# Mutating a minibinder against a bacterial carbonate dehydratase

The target was a bacterial carbonate dehydratase: MTTEAFPPSVRPNPAGDRPRVDSSAYVDPSAQVIGRVVIGPRVFVGPQAVLRADEPDAGGRVHPITVGEDACIQDGVVVHARAGTEVRIGPRCNISHGVVIHGPAVIGADSFIALRAIIYQAEVEEGVWVGVGSIVMGGRIPAHVWVPAGSLIRSETDTRSFRLIDLKEERHKKDIYDATAALREAYLRLRSG

The starting minibinder was: SDKAYKLDFKGFSDKELKKFLKKIQKSLRKDAKNPKPDIPLRNKKIRVVKQLIKELKKRKKAA

Here is the predicted structure of the unmutated complex.
């Protein structure tokens, strides 16, 4: 047995906090889930994703990274947080390949964070679409807003000119959700069989 | 200022329209409880709801 060749993908932080991973979730062997992380039911965590909750506050407490049910954390996603802050990723969110989320951050249910976007110390409400390569630095994106690809969003940014998500985006989210759910089930069967 | 948004229903099922309608109606109910609502955003949601309801009624009559 060569288990010492690589660290376990799901492991405690130096403070001894151990991730809590629902048995129906799939965490890829190459992903790193470290410390005070809670992974809800039917979550998919793809290859090389990193969810790391390990910076203690002044009192020694590490605050959580929480991933809601049915969310998808795609390949190479990085989630980390400044000491004393947490990250909450709501149910059925898709966090696309290469996205970086640095807490404090809240991603509301049913939101789609597209390829290589950055969510830095910001709130994204439910049902939002953050377009490819966008940078969200602080502030709050209101529910159901569609953020164009390549946007730079700050606390003072006026999002009133942005459109809402429409039926095309809703269908795209469903297609991704269904495909990922099928992959999660397939990987779980392969692991067990 | 907000702009009128016209939805394209071509190729979308009744189930898809109803699911989307429910999501936006729920968002509008939350807005109704907000003491400082984003009026342009709320108006966009209202326009979306009206279009969805009109289309669903049209489809029901055609069935």
């Amino acid at each position: 047995m060569t288990t010492e060749a690589f660290p376990p993908s799901v492991r405690p932080n130096p403070a001894g906090d151990r991730p809590r991973v629902d048995s129906s979730a799939y965490v890829d062997p190459s992903a790193q889930v470290i410390g005070r992380v809670v992974i809800g039911p039917r979550v998919f965590v793809g290859p090389q994703a990193v969810l790391r909750a390990d910076e203690p506050d002044a009192g020694g407490r590490v605050h959580p990274i929480t991933v809601g049910e049915d969310a998808c954390i795609q390949d190479g996603v990085v989630v980390h947080a400044r000491a004393g802050t947490e990250v909450r990723i709501g149910p059925r969110c898709n966090i696309s390949h290469g996205v970086v989320i640095h807490g404090p951050a809240v991603i509301g249910a049913d939101s789609f964070i597209a390829l290589r976007a950055i969510i830095y110390q910001a709130e994204v409400e439910e049902g939002v679409w953050v377009g490819v390569g966008s940078i969200v630095m602080g502030g709050r994106i209101p529910a159901h807003v569609w953020v164009p690809a390549g946007s730079l969003i700050r606390s003072e940014t006026d999002t009133r000119s942005f459109r809402l998500i429409d039926l095309k985006e809703e269908r795209h989210k469903k297609d991704i959700y269904d495909a990922t759910a099928a992959l999660r089930e397939a990987y779980l069967r392969l692991r067990s069989g | 200022s907000d702009k009128a948004y016209k939805l394209d229903f071509k190729g979308f099922s009744d189930k898809e329209l109803k699911k989307f309608l429910k999501k936006i109606q729920k968002s509008l109910r939350k807005d109704a409880k907000n003491p400082k609502p984003d009026i342009p955003l709320r108006n966009k949601k209202i326009r979306v709801v009206k279009q969805l309801i009109k289309e669903l009624k049209k489809r029901k009559k055609a069935a």

Every structure and outcome here was computed, and nothing about binding was measured.

## F9→S and F20→D

We began with the binder mutations F9→S, in a loop, and F20→D, in helix 1, which together were predicted to impair binding. Both rings had rested on the target's L167, and F20 also lay against its D166 and E170. Serine hardly reached L167. Aspartate still touched it, but brought a negative charge close to those acidic residues. Lost hydrophobic contact and repulsion could both have contributed. The starting design remained the parent, our best design so far.

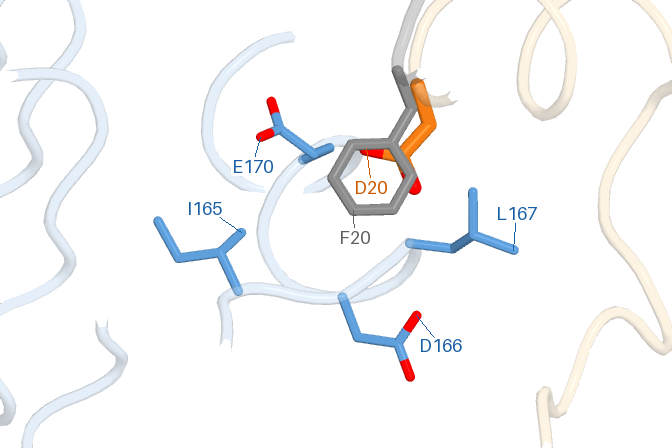
F20→D beside target I165, D166, L167 and E170, with the old side chain gray, the new one orange and the target's residues blue. In every panel, a dashed line is a polar contact in that particular model; the text follows the consensus of the predictions, so the two can differ.

## K30→R

Next came K30→R in helix 1, and this candidate scored about level with the parent. Lysine had formed a salt bridge with the target's E126, and arginine formed the same one. One positive charge apparently stood in for another, and the mutation was not kept.

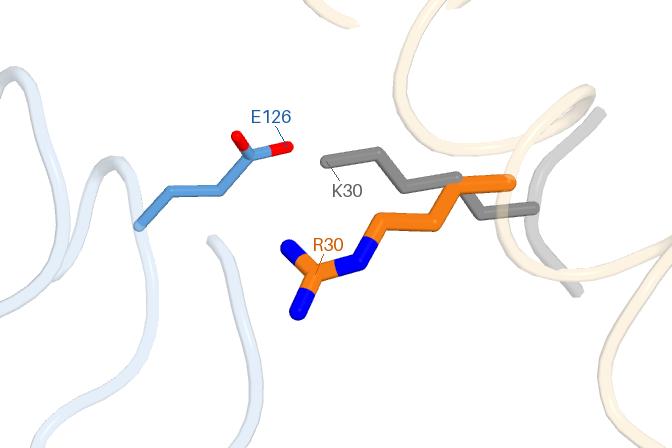
K30→R beside target E126.

## G11→L and F12→L

With the loop mutations G11→L and F12→L, the candidate came out far behind in the prediction and was dropped. In the parent, G11 had a backbone hydrogen bond to the target's R171, while F12 lay against target L167, K168 and R171. The candidate could not be placed reliably, so we had no new contacts to read. Glycine permits backbone shapes that leucine resists, which may have mattered here.

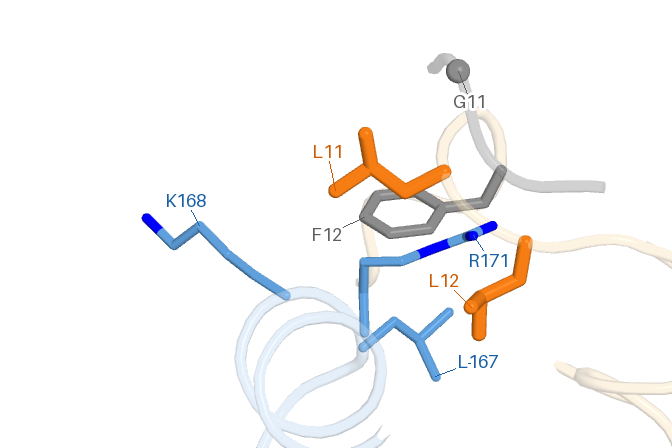
G11→L and F12→L with target L167, K168 and R171.

## F12→I, P40→E and K45→Y

Combining F12→I in the loop with P40→E and K45→Y in helix 2 was predicted to improve binding. Isoleucine kept only the target's L167 among the old ring's partners. Glutamate preserved proline's contact with target R160 and added a salt bridge to it. Tyrosine lay on target L164, as lysine had, but also touched H144 and hydrogen-bonded to the backbone of A143.

Elsewhere, binder L7 gained contact with target L167 and binder S27 hydrogen-bonded to target E126, while binder F20 and L41 lost some packing. The new polar contacts plausibly outweighed the losses, though no single mutation could take the credit. This candidate became the parent.

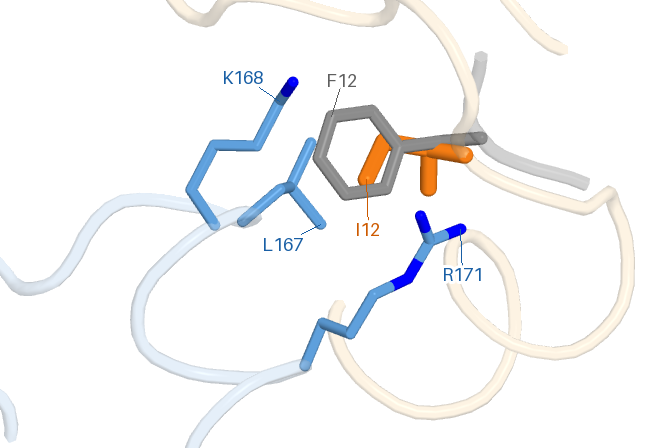
F12→I with target L167, K168 and R171.

## L7→K, K30→R and L52→F

The candidate carrying L7→K in the loop, K30→R in helix 1 and L52→F in helix 2 scored below its parent. L7 had sat against the target's D166 and L167, whereas lysine found no lasting partner. Yet there were gains: arginine paired with target E125 as well as E126, and phenylalanine settled on L167, which L52 had only grazed. Perhaps losing the loop leucine cost more than these contacts returned. The parent stayed.

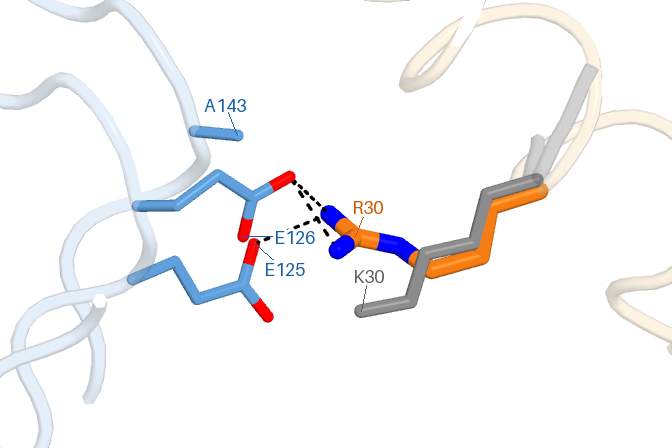
K30→R near target E125, E126 and A143.

## S27→A and K30→R

Pairing S27→A with K30→R, both in helix 1, put the candidate ahead in the prediction. Alanine gave up serine's hydrogen bonds to the target's E126 and H144, while arginine extended the salt bridging from target E126 to E125. Binder K23 also gained a backbone hydrogen bond to target H144 and no longer sat close to the positive target K173. Arginine's broad charged group may have suited the acidic patch, but K30→R alone had made little difference to the starting design, so the credit belonged to the pair. Both were carried forward.

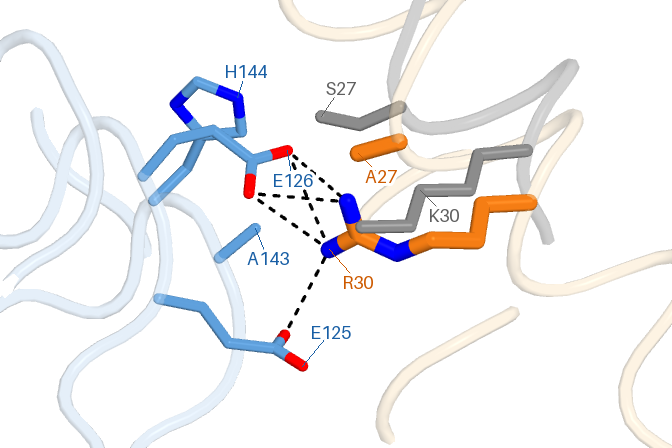
S27→A and K30→R with target E125, E126, A143 and H144.

## R30→K, R42→Q and Y45→K

Then came R30→K in helix 1 with R42→Q and Y45→K in helix 2, a set predicted to weaken binding greatly. No dependable binding arrangement emerged. In the parent, R30 had bridged to the target's E125 and E126, Y45 had engaged its A143 backbone and L164, and R42 had no persistent target contact. Undoing the earlier mutations at 30 and 45 was a likely cause, although an indirect role for R42 remained possible. We kept the parent.

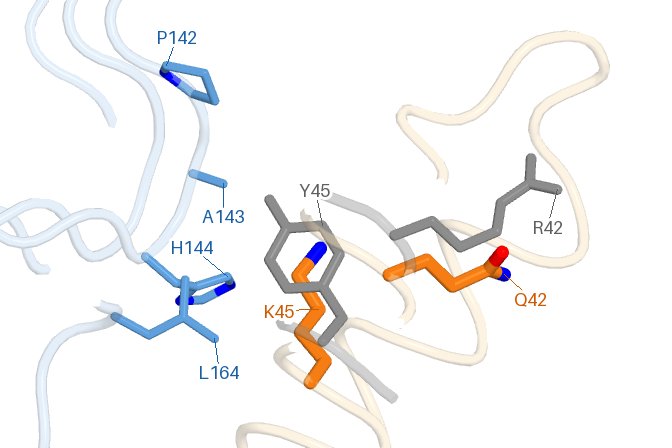
Y45→K and R42→Q with target P142, A143, H144 and L164.

## F20→L, I24→Q and L52→P

A candidate with F20→L and I24→Q in helix 1 and L52→P in helix 2 scored far below the parent and was set aside. Its position on the target was uncertain. F20 had covered the target's I165, L167 and E170, and I24 had leaned on its H144. L52 scarcely met the target, but proline lacks the backbone hydrogen that a helix relies on. A disturbed fold, poorer packing or both could have been responsible.

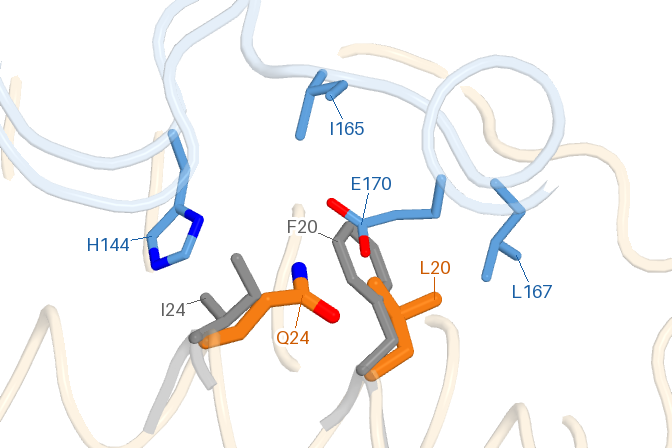
F20→L and I24→Q laid onto the parent's pose, with target H144, I165, L167 and E170.

## Y5→F

On its own, the loop mutation Y5→F was predicted to strengthen binding. Tyrosine had rested on the target's R163 and hydrogen-bonded to the backbone of L164. Without the hydroxyl, the ring lost that bond but lay against R163, L164 and D166. Around it, binder D2 met target R163, binder D8 gained a backbone hydrogen bond to target D166, and, farther along the chain, binder K44 bonded to the backbone of target T159. Giving up a hydrogen bond seemed to let the loop settle more snugly. This became the new parent.

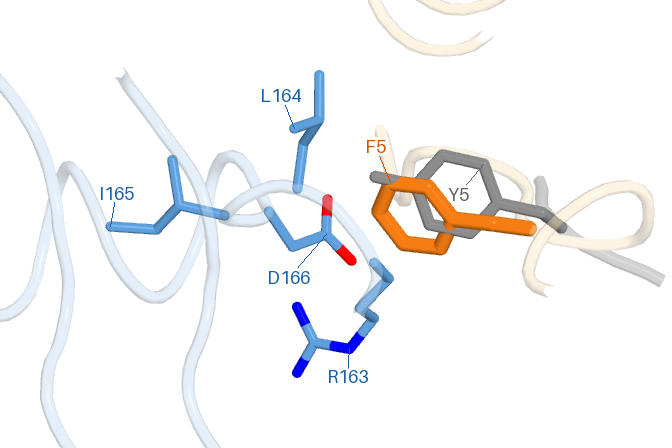
Y5→F beside target R163, L164, I165 and D166.

## F20→L and K44→A

Together, F20→L in helix 1 and K44→A in helix 2 were predicted to impair binding severely. Leucine kept the target's L167 and E170 but lost I165. Alanine still touched target L164, but could not make lysine's hydrogen bonds to the backbone of T159, R160 and F162. Salt bridges from binder E16 to target R171 and from binder K23 to target E170 also disappeared, with K23 pairing with target D110 instead. The disturbance thus spread beyond the mutated sites, and neither mutation was retained.

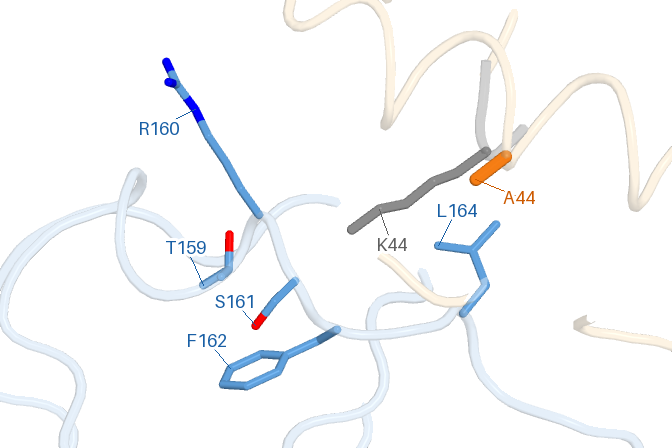
K44→A with target T159, R160, S161, F162 and L164.

## K44→A

What about K44→A alone? It came out behind in the prediction, so lysine stayed. Contact with the target's L164 again survived while the hydrogen bonds to its backbone vanished. Lysine's long side chain can deliver a charged amino group to backbone carbonyls, and that appeared to be its value here. The drop was smaller than with F20→L included, suggesting that the leucine had added a cost in that setting.

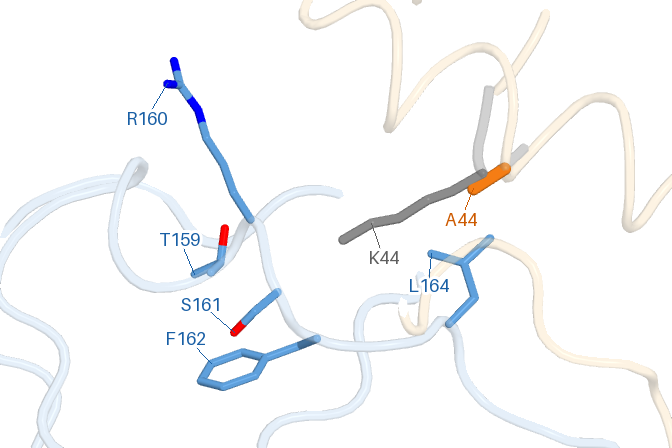
K44→A beside the target stretch from T159 to F162, and L164.

## L17→I and F20→L

The helix 1 pair L17→I and F20→L left predicted binding about unchanged. Isoleucine only brushed the target's L167, where L17 had packed, and leucine at 20 held target L167 and E170 without reaching I165. So an aromatic ring at 20 seemed dispensable in this combination, where the side chain stayed hydrophobic and binder K44 was present. With no gain, the parent stood.

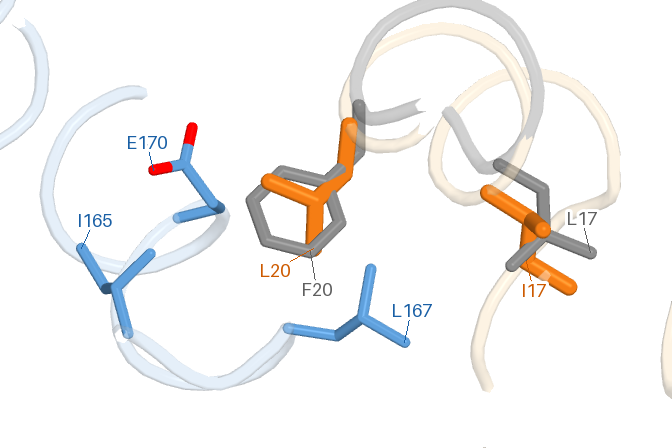
L17→I and F20→L with target I165, L167 and E170.

## L17→I, F20→L and L41→I

With L17→I and F20→L joined by L41→I in helix 2, the candidate again scored roughly even with the parent. The helix 1 contacts thinned as before, and isoleucine at 41 rested on the target's P142 just as leucine had. That spot apparently accepted either hydrophobic shape. None of these mutations was adopted.

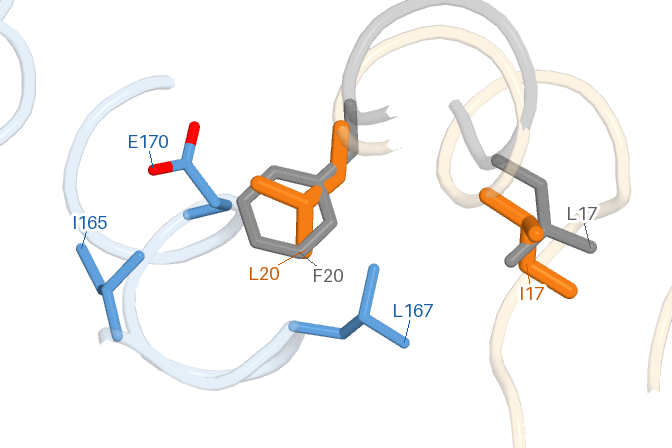
F20→L and L17→I near target I165, L167 and E170.

## L17→Y

A single mutation in helix 1, L17→Y, fell far behind in the prediction and was discarded. Tyrosine still lay against the target's L167, as leucine had, so the local contact did not explain the result. The losses were in the binder's loop: D2 left target R163, and F5 and D8 lost their hold on target D166. The bulkier ring may have displaced that loop.

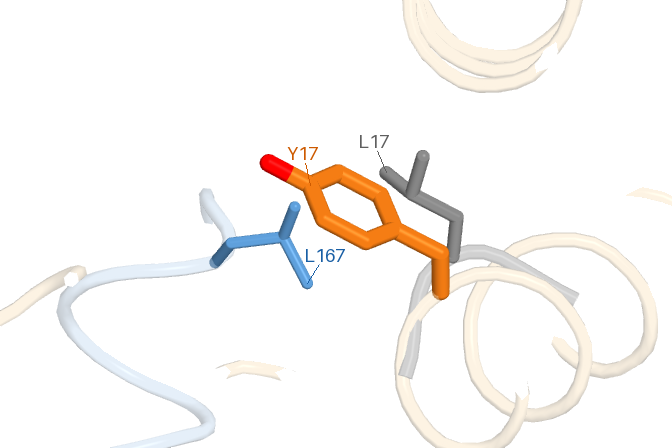
L17→Y beside target L167.

## F20→L, L41→I and K57→E

For F20→L in helix 1 with L41→I and K57→E in helix 2, the prediction was much weaker binding, and the parent stayed. No trustworthy complex emerged. F20 had contacted the target's I165, L167 and E170, and L41 its P142, but K57 had no stable partner there. The mutations at 20 and 41 had been tolerated alongside L17→I, so the difference lay in the charge reversal at 57, the absence of L17→I, or both. The contacts could not tell us which.

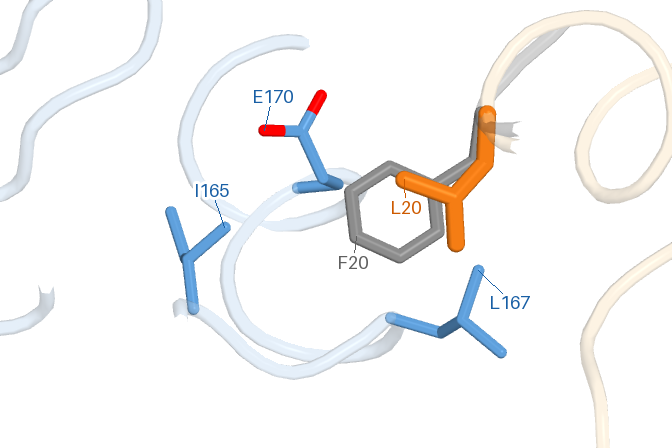
F20→L laid onto the parent's pose, with target I165, L167 and E170.

## L7→K, R30→H and D38→Q

The loop mutations L7→K and D38→Q, with R30→H in helix 1, were predicted to weaken binding. Lysine lost leucine's contact with the target's D166, and histidine, shorter and mostly uncharged, lost the salt bridges to target E125 and E126. Glutamine removed a negative charge near target E156, but also the salt bridge to target R160. Any of these losses might have mattered, and the candidate was not kept.

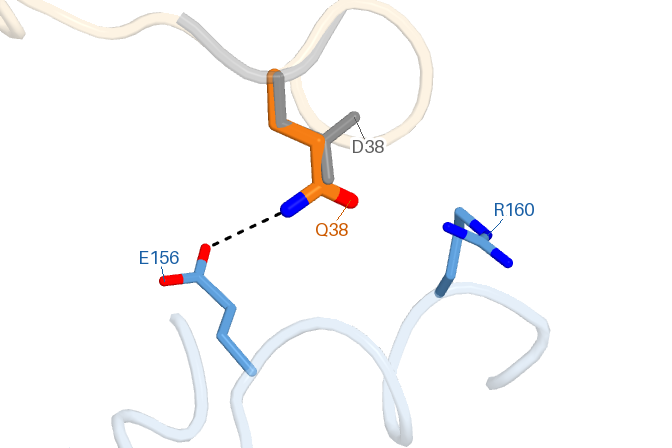
D38→Q with target E156 and R160.

## What this target wants from a binder

The best design was the parent established by Y5→F, which also carried F12→I, S27→A, K30→R, P40→E and K45→Y. It scored far above the start, and its interface was predicted with confidence.

Its sequence was: SDKAFKLDFKGISDKELKKFLKKIQKALRRDAKNPKPDIELRNKYIRVVKQLIKELKKRKKAA

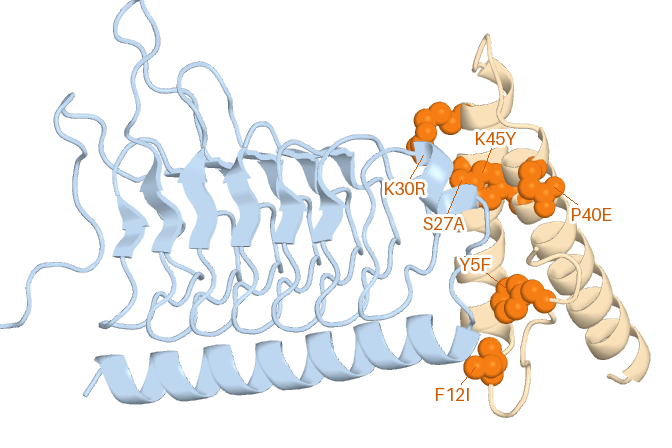
The whole final complex, with the target pale blue, the binder pale orange and the side chains that differ from the start as orange spheres.

So what did the predictions favor? First, hydrophobic cover for the target's L167, supplied by binder F9, I12, L17 and F20. Isoleucine at 17 with leucine at 20 was tolerated, whereas tyrosine at 17 was costly. Nearby, along target R163 to D166, phenylalanine was preferred to tyrosine at binder position 5, with L7 and D8 helping to seat the loop.

Second, they favored side chains that reached the target's backbone. Binder K44, bonding to target T159, R160 and F162, was the case tested alone. Binder Y45, bonding to target A143, arrived within a favorable group of mutations.

Third, the favored design matched charges: binder R30 with target E125 and E126, binder E16 with target R171, binder K23 with target E170, and binder D38 with target R160.

The predictions argued against trimming binder K44 to alanine. More tentatively, since these came in combinations, they disfavored lysine at 7, an acid at 20 facing target D166 and E170, replacing G11, proline at 52 within helix 2, and glutamate at 57.